# Minibinder variants against GMP synthase

The target is the ATP-PPase domain of GMP synthase [glutamine-hydrolyzing] from Tropheryma whipplei.

Target sequence: WDPEQTICGTVDSIRKTVGCKRVLCALSGGVDSVVAATLTHRAIGDRLRCVFVDHGLLRLNEREQVEEYCSSLGLNVSTYDASDCFLSALSGIRDSEQKRKVIGREFIACFSKLQERFDIKPHFLLQGTLYPDLVESGATPGGATIKSHHNVGGLSDNLGFELLEPLKYLFKDEVRKIGLQLGIPKHIVHR

Starting binder sequence: SSSARARAMYMLAFFMAFLEMLQRAAEETGDREFYKEVGEQTGEELSKESGIPEEFLRKVLRQYF

Predicted structure:
């Protein structure tokens, strides 16, 4: 298995699938989304728009690290800071059930405020989703028709957009090897 | 409409990125059930706001939990 050949093949596949259309990616800072975005940027350049929402809930320092790395790769990332909204809403709440409810409501309220700032109408939604069941069961010839595809693909037909999932046939260790080959820092790749 | 479609795409994109963050937090803290329940609660609110079926959002959640 050769990571460079996989990278080139994936980039070519993305180019053919997307054509001249636009792609939206919401970054989480995890290895999967960063690798998917980097491969897609190599394929289509500025037709990929990445967005990052900082909820302030998990790891504040990681936002700055991801922004710096994405900038070094030339990714077009629009950052939206929602940390004040979430931190204010959670202030003084110690009960786990109440925290879960507040987080859920604030997720919706935050995106309702941000939607006026969205400046593109994409055709593809990029996801760094891996399907280990597909890879493990689809090692045989004909694994292209795997049941999990039907569950996700049905929504795109109903809503009129398409999913772009360039990593779905890869194992996690393969995604990490690709990340290293692309120059993604080890602390992002392994965490 | 075209605007409603774009809004649903953004909401779904952010929900999937949020689920990835929750999955990572679950792995780091060991509290998988708490973060899975956050994802479930958020999916319910998203369904109400977006019109995306709850069944679909539950399938999306299974990709992370």
């Amino acid at each position: 298995w050769d990571p460079e050949q996989t990278i080139c093949g994936t980039v070519d596949s993305i180019r053919k699938t997307v054509g001249c259309k636009r792609v939206l990616c919401a970054l989480s800072g995890g290895v999967d989304s960063v690798v998917a975005a980097t491969l897609t940027h190599r394929a289509i350049g500025d037709r990929l728009r990445c967005v990052f929402v900082d909820h302030g809930l998990l790891r504040l320092n990681e936002r700055e690290q991801v922004e710096e790395y994405c900038s070094s790769l030339g990714l077009n990332v629009s950052t939206y800071d929602a940390s004040d909204c979430f931190l204010s809403a959670l202030s003084g709440i110690r009960d786990s059930e109440q925290k879960r409810k507040v987080i859920g409501r604030e997720f919706i309220a935050c995106f309702s405020k941000l939607q006026e700032r969205f400046d593109i109408k994409p055709h593809f939604l990029l996801q760094g989703t891996l399907y280990p069941d597909l890879v493990e069961s689809g090692a045989t010839p004909g694994g292209a028709t795997i049941k999990s595809h039907h569950n996700v693909g049905g929504l795109s037909d109903n809503l009129g957009f398409e999913l772009l999932e360039p990593l779905k046939y890869l194992f996690k260790d393969e995604v990490r090897k690709i990340g290293l080959q692309l120059g993604i820092p080890k602390h992002i790749v392994h965490r | 409409s075209s605007s409603a479609r774009a809004r649903a795409m953004y909401m779904l994109a952010f929900f999937m990125a949020f689920l990835e963050m929750l999955q990572r937090a679950a792995e780091e803290t060991g509290d998988r059930e708490f973060y899975k329940e956050v994802g479930e609660q958020t999916g319910e609110e998203l369904s109400k706001e977006s019109g995306i079926p709850e069944e679909f959002l539950r399938k999306v959640l299974r990709q992370y939990f």

Every structure and binding outcome described here is a computational prediction, not a measurement.

## Helix 2 and the hydrophobic face of helix 1

Is F34Y+Q41D a good idea or a bad idea for binding?

Result: Neither, really. Predicted binding holds steady. On binder helix 2, Tyr34 keeps the phenylalanine's contacts with target Ser96 and Arg100 but loses Lys99. Binder Asp41 trades packing against target Lys101 for a salt bridge to Arg100. These exchanges may cancel out, and the starting sequence remains the working design.

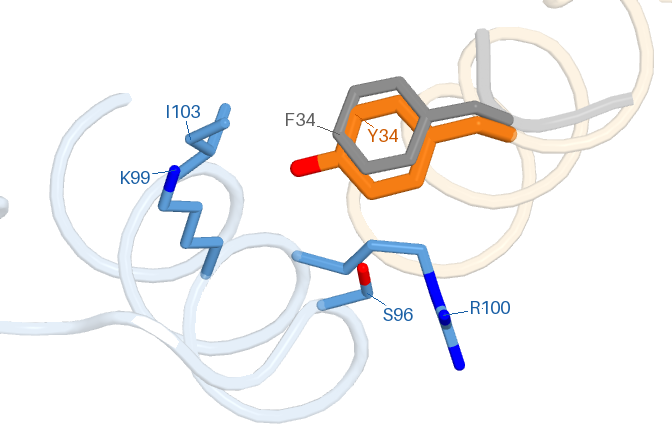
F34Y is shown with the old side chain in gray, the new one in orange, and target Ser96, Lys99 and Arg100 in blue. The close-ups each come from a single predicted structure, whose polar contacts are dashed; only those that persist from model to model count as bonds in the text.

Good or bad for binding: M9W+A17W?

Result: Bad, by prediction. On binder helix 1, Trp9 keeps the methionine's partners and adds target Leu24. Binder Trp17 reaches beyond target Ala26 and Ser28 to Val53, His55 and Phe111. Meanwhile binder Arg7 loses its hydrogen bond to target Gln115, so the bulky rings may be unseating the helix.

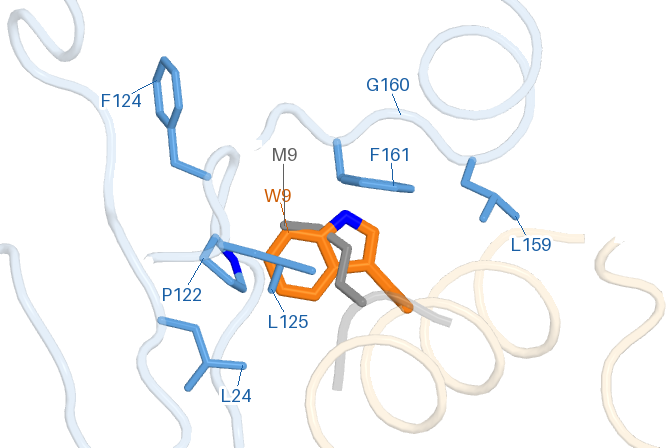
M9W is shown among target Leu24, Pro122, Phe124, Leu125 and Phe161.

Can the F14I+T42S variant out-bind the working design?

Result: No, it is predicted to tie. Binder Ile14 loses target Phe118 but retains Val51, Val53, Phe107 and Phe111, while binder Ser42 meets target Phe107 as threonine does. A smaller hydrophobic residue apparently covers enough of this patch.

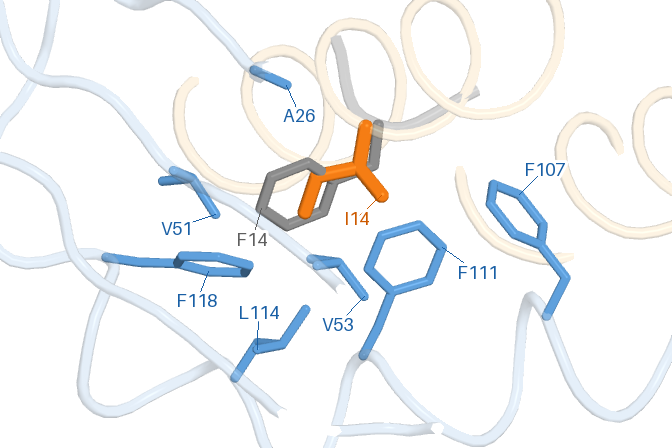
F14I is shown with target Val51, Val53, Phe107, Phe111 and Phe118.

What about M9I+K59M: good idea or bad idea?

Result: Good idea, as predicted affinity rises. Binder Ile9 keeps target Pro122 and Phe161 and exchanges His123, Phe124 and Leu125 for Lys121 and Leu159. On binder helix 3, Lys59 has no consistent partner, whereas Met59 rests against target Asn151. Either the compact isoleucine or the uncharged methionine could be responsible. Both mutations enter the working design.

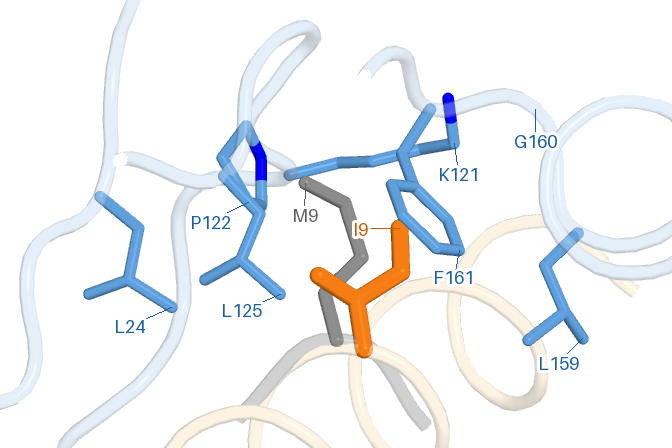
M9I is shown beside target Lys121, Pro122, Leu159 and Phe161.

## The far end of helix 1 and its neighbors

Is R24Q+F56L good or bad for binding?

Result: Bad, according to the model. Binder Arg24 forms a salt bridge with target Glu62 and a hydrogen bond to the Ser28 backbone, while the shorter Gln24 bonds to target Arg59 instead. Binder Leu56 keeps target Leu155 and adds Gly154. Reduced side-chain bulk at either position may explain the drop.

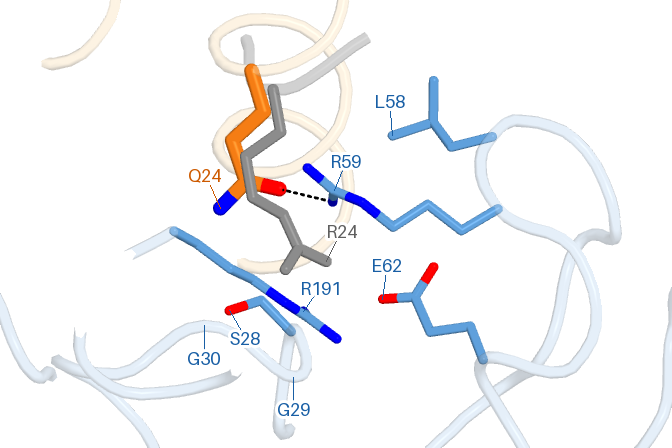
R24Q is shown with target Ser28, Arg59, Glu62 and Arg191.

Can M21R+V38E bind more tightly than the working design?

Result: No, its predicted binding falls short. Binder Met21 lies against target Ser28, Phe52 and Leu58. Arginine there keeps Leu58 and hydrogen-bonds to target His55 and the Val53 backbone. Binder Glu38 retains the valine's partners, target Arg100 and Ile103. Both mutations put charge beside hydrophobic residues, where shedding water may cost more than the new bonds repay.

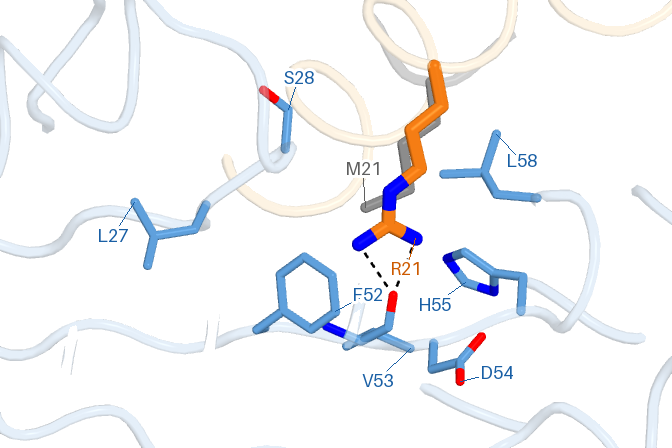
M21R is shown among target Ser28, Phe52, Val53, His55 and Leu58.

Would A8V+R24W be a good idea or a bad one?

Result: Neither, since modelled binding stays about level. Binder Val8 still touches target Leu159. Binder Trp24 gives up the arginine's polar bonds but lies against target Leu58, Glu62 and Arg191. That packing, with relief of the repulsion from Arg191, may make up for the lost salt bridge.

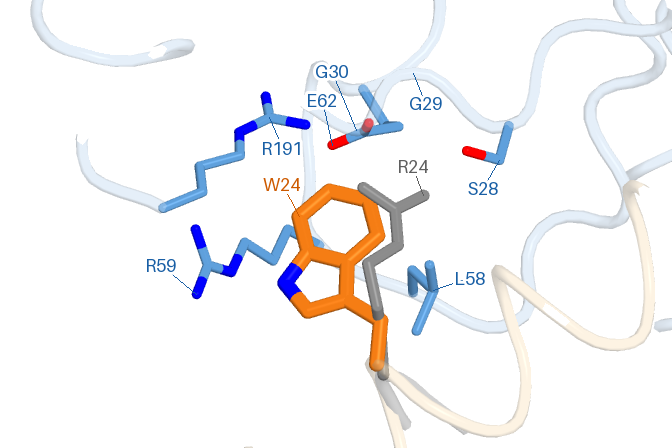
R24W is shown with target Leu58, Glu62 and Arg191.

Good or bad for binding: A25L+E37R?

Result: Neither good nor bad in the prediction. Binder Ala25 only grazes target Leu58, whereas leucine reaches target Leu57. Binder Arg37 stays against target Arg100 but cannot form the glutamate's salt bridge. A hydrophobic gain may offset an electrostatic loss, and neither mutation is kept.

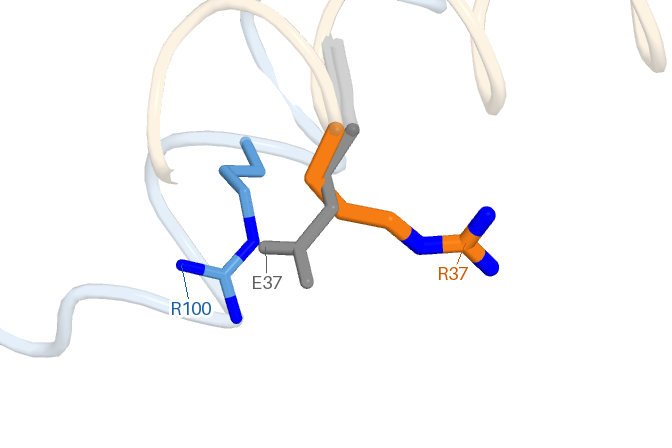
E37R is shown next to target Arg100.

Can the F14W+M21I variant out-bind the working design?

Result: No, it is expected to bind less well. Binder Trp14 stays among target Phe107, Phe111 and Phe118 and hydrogen-bonds to His55, but loses Ala26 and Val51. Binder Ile21 swaps target Phe52 for Leu57. Both sites remain hydrophobic, so the trouble may be shape: a wider ring, or a branched chain replacing a flexible one.

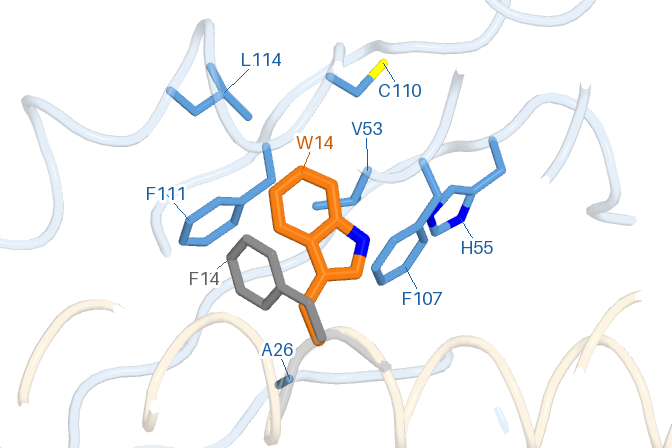
F14W is shown with target Val53, His55, Phe107 and Phe111.

## The two ends of the binder and helix 2

Is R7A+Y10G a good idea or a bad idea for binding?

Result: A mildly bad idea, as predicted binding drops slightly. Binder Arg7 hydrogen-bonds to target Gln115, and binder Tyr10 nestles among target Leu24, Phe111, Phe118 and Pro122 while bonding to the Ile120 backbone. Alanine and glycine hardly reach this surface. The contacts do not explain why the penalty is so small.

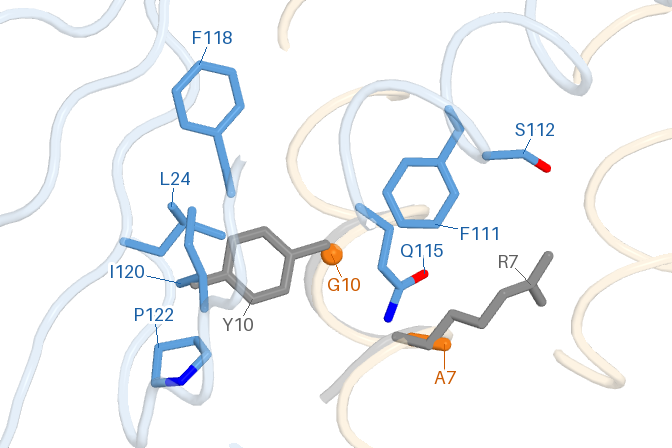
R7A+Y10G is shown with target Leu24, Phe111, Gln115, Phe118 and Pro122.

Is A25F+Q63Y good or bad for binding?

Result: Bad, the prediction says. Binder Phe25, like the alanine, scarcely meets the target. Binder Tyr63 turns a glancing contact with target His149 into packing and a backbone hydrogen bond, and adds Thr129 and Tyr131. However, binder Tyr10 loses target Ile120 and Pro122, so gains at one end may disturb the other.

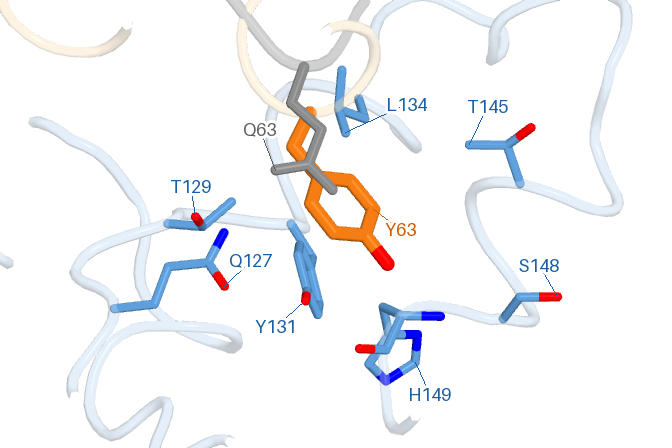
Q63Y is shown beside target Thr129, Tyr131 and His149.

Can F34Y+Q41D out-bind the working design now that M9I+K59M is in place?

Result: No, the prediction is again a tie. Binder Tyr34 loses target Lys99 as before. Binder Asp41 forms salt bridges with target Arg100 and Lys101, which the glutamine merely touches. Such charge pairs compete with water, which may be why there is no net benefit.

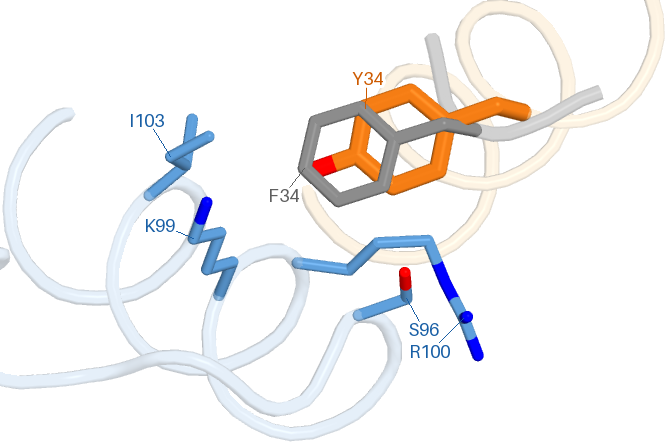
F34Y is shown with target Ser96, Lys99, Arg100 and Ile103.

## The middle of helix 1

What about A13W+E20H: good idea or bad idea?

Result: Bad idea; computed binding drops. Binder Ala13 touches target Leu125, and tryptophan extends to target Leu24, Cys25, Ala26 and Tyr131. Binder His20 keeps the glutamate's hydrogen bond to target Ser28. Binder Ala6, Arg7 and Ala8 all lose contacts, suggesting that the large ring displaces the start of the helix.

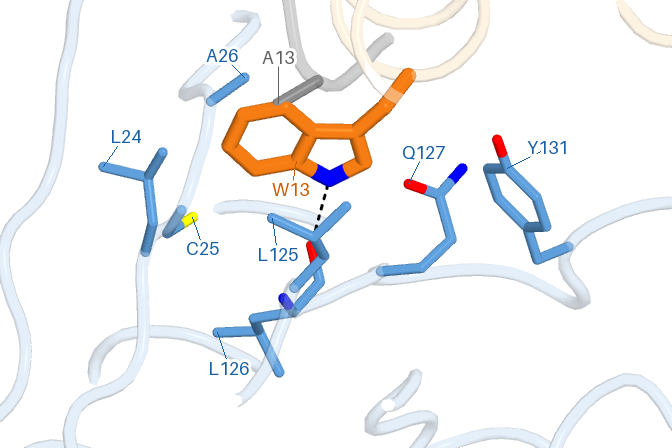
A13W is shown among target Leu24, Cys25, Ala26, Leu125 and Tyr131.

Good or bad for binding: E20Q+F34Y?

Result: Good, with a large predicted gain. Binder Glu20 bonds to target Ser28 but sits near the like-charged Asp32. Neutral Gln20 hydrogen-bonds to target His55, and the binder shifts its pose. Binder Tyr34 keeps target Arg100 and exchanges Ser96 and Lys99 for Ile93. Since the earlier F34Y variants tie, relief of charge repulsion is a plausible cause, although E20Q is never tested alone. Both mutations join the working design.

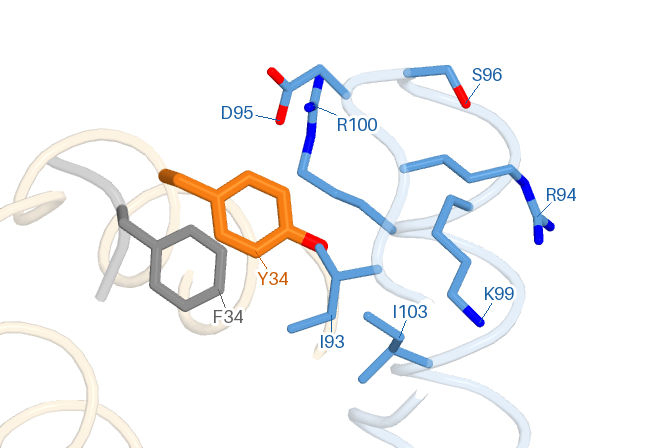
F34Y is shown with target Ile93, Arg94, Ser96, Lys99 and Arg100.

Can the L12F+A25L variant out-bind this new working design?

Result: Yes, it is predicted to. Binder Phe12 keeps target Leu125 but loses Phe161, while binder Leu25 settles against target Leu57, which alanine only brushes. Elsewhere, binder Phe18 gains target Leu90, and binder Gln41 gains a hydrogen bond to target Arg100. Closer packing may explain the improvement, but neither mutation can take sole credit. Both are carried forward.

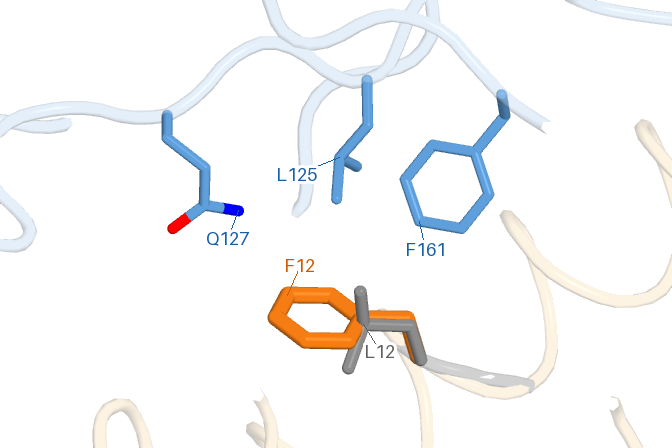
L12F is shown beside target Leu125, Gln127 and Phe161.

## The early turns of helix 1

Is R7S+M11F a good idea or a bad idea for binding?

Result: Bad idea; predicted affinity falls. Binder Ser7 keeps the hydrogen bond to target Gln115 but loses the arginine's packing against Phe111. Binder Phe11 keeps target Phe111 and adds Phe107, which loses its contact with binder Thr42. The new ring may compete with helix 2 for the same surface.

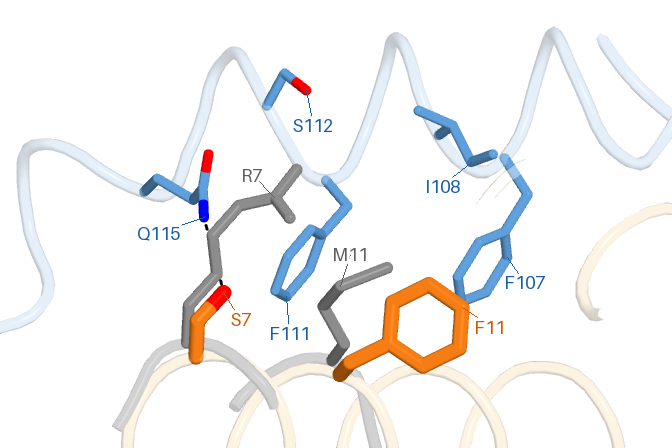
R7S+M11F is shown with target Phe107, Phe111 and Gln115.

Good or bad for binding: Y10I+Q41D?

Result: Bad, with a large predicted loss. Binder Ile10 retains target Phe111, Phe118 and Pro122 but no longer reaches Leu24. In the shifted pose, binder Gln41 hydrogen-bonds to target Arg100 and the Lys101 backbone and touches Ile103, whereas aspartate offers only a salt bridge to Arg100. The earlier Q41D variants tie and the Y10G variant suffers only slightly, so one or both positions may matter more in this pose.

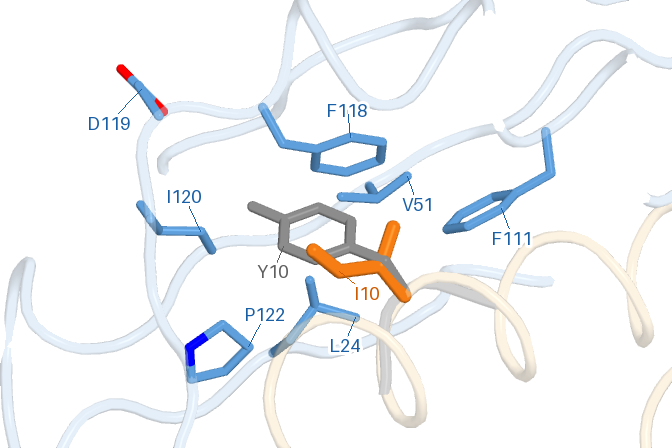
Y10I is shown among target Leu24, Phe111, Phe118 and Pro122.

## The whole interface

The best design overall carries M9I+L12F+E20Q+A25L+F34Y+K59M and is predicted to bind far better than the starting sequence, with a confidently modelled interface.

Final binder sequence: SSSARARAIYMFAFFMAFLQMLQRLAEETGDREYYKEVGEQTGEELSKESGIPEEFLRMVLRQYF

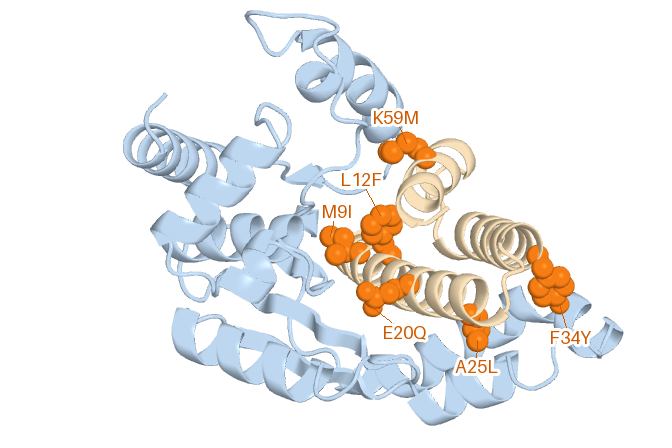
The final complex is shown with the target in pale blue, the binder in pale orange, and side chains that differ from the start as orange spheres.

The predictions favor a binder whose helix 1 presents a long hydrophobic face. Binder Ile9 meets target Pro122 through Leu125, while binder Tyr10, Phe14 and Phe18 cover the patch around target Phe107, Phe111 and Phe118. Isoleucine appears tolerable at position 14, at least in the earlier pose. Farther along, the binder's flexible Met21 and its Leu25 meet target Leu57.

Around this face, the favored design uses neutral hydrogen-bonding side chains: binder Gln20 at target His55, binder Tyr34 at the target Ile93 backbone, and binder Gln41 at target Arg100 and Lys101. Binder Arg24 pairs with target Glu62, and the uncharged binder Met59 rests on target Leu130 and Val152.

Because the mutations come in pairs, the cautions are inferences. The predictions favor avoiding tryptophan at binder positions 9, 13, 14 and 17, negative charge at 20, charge or branching at 21, and shortened side chains at 7, 10 and, in the final pose, 41. Extra local contacts do not reliably improve predicted binding, so each side chain needs to fit without unsettling its neighbors.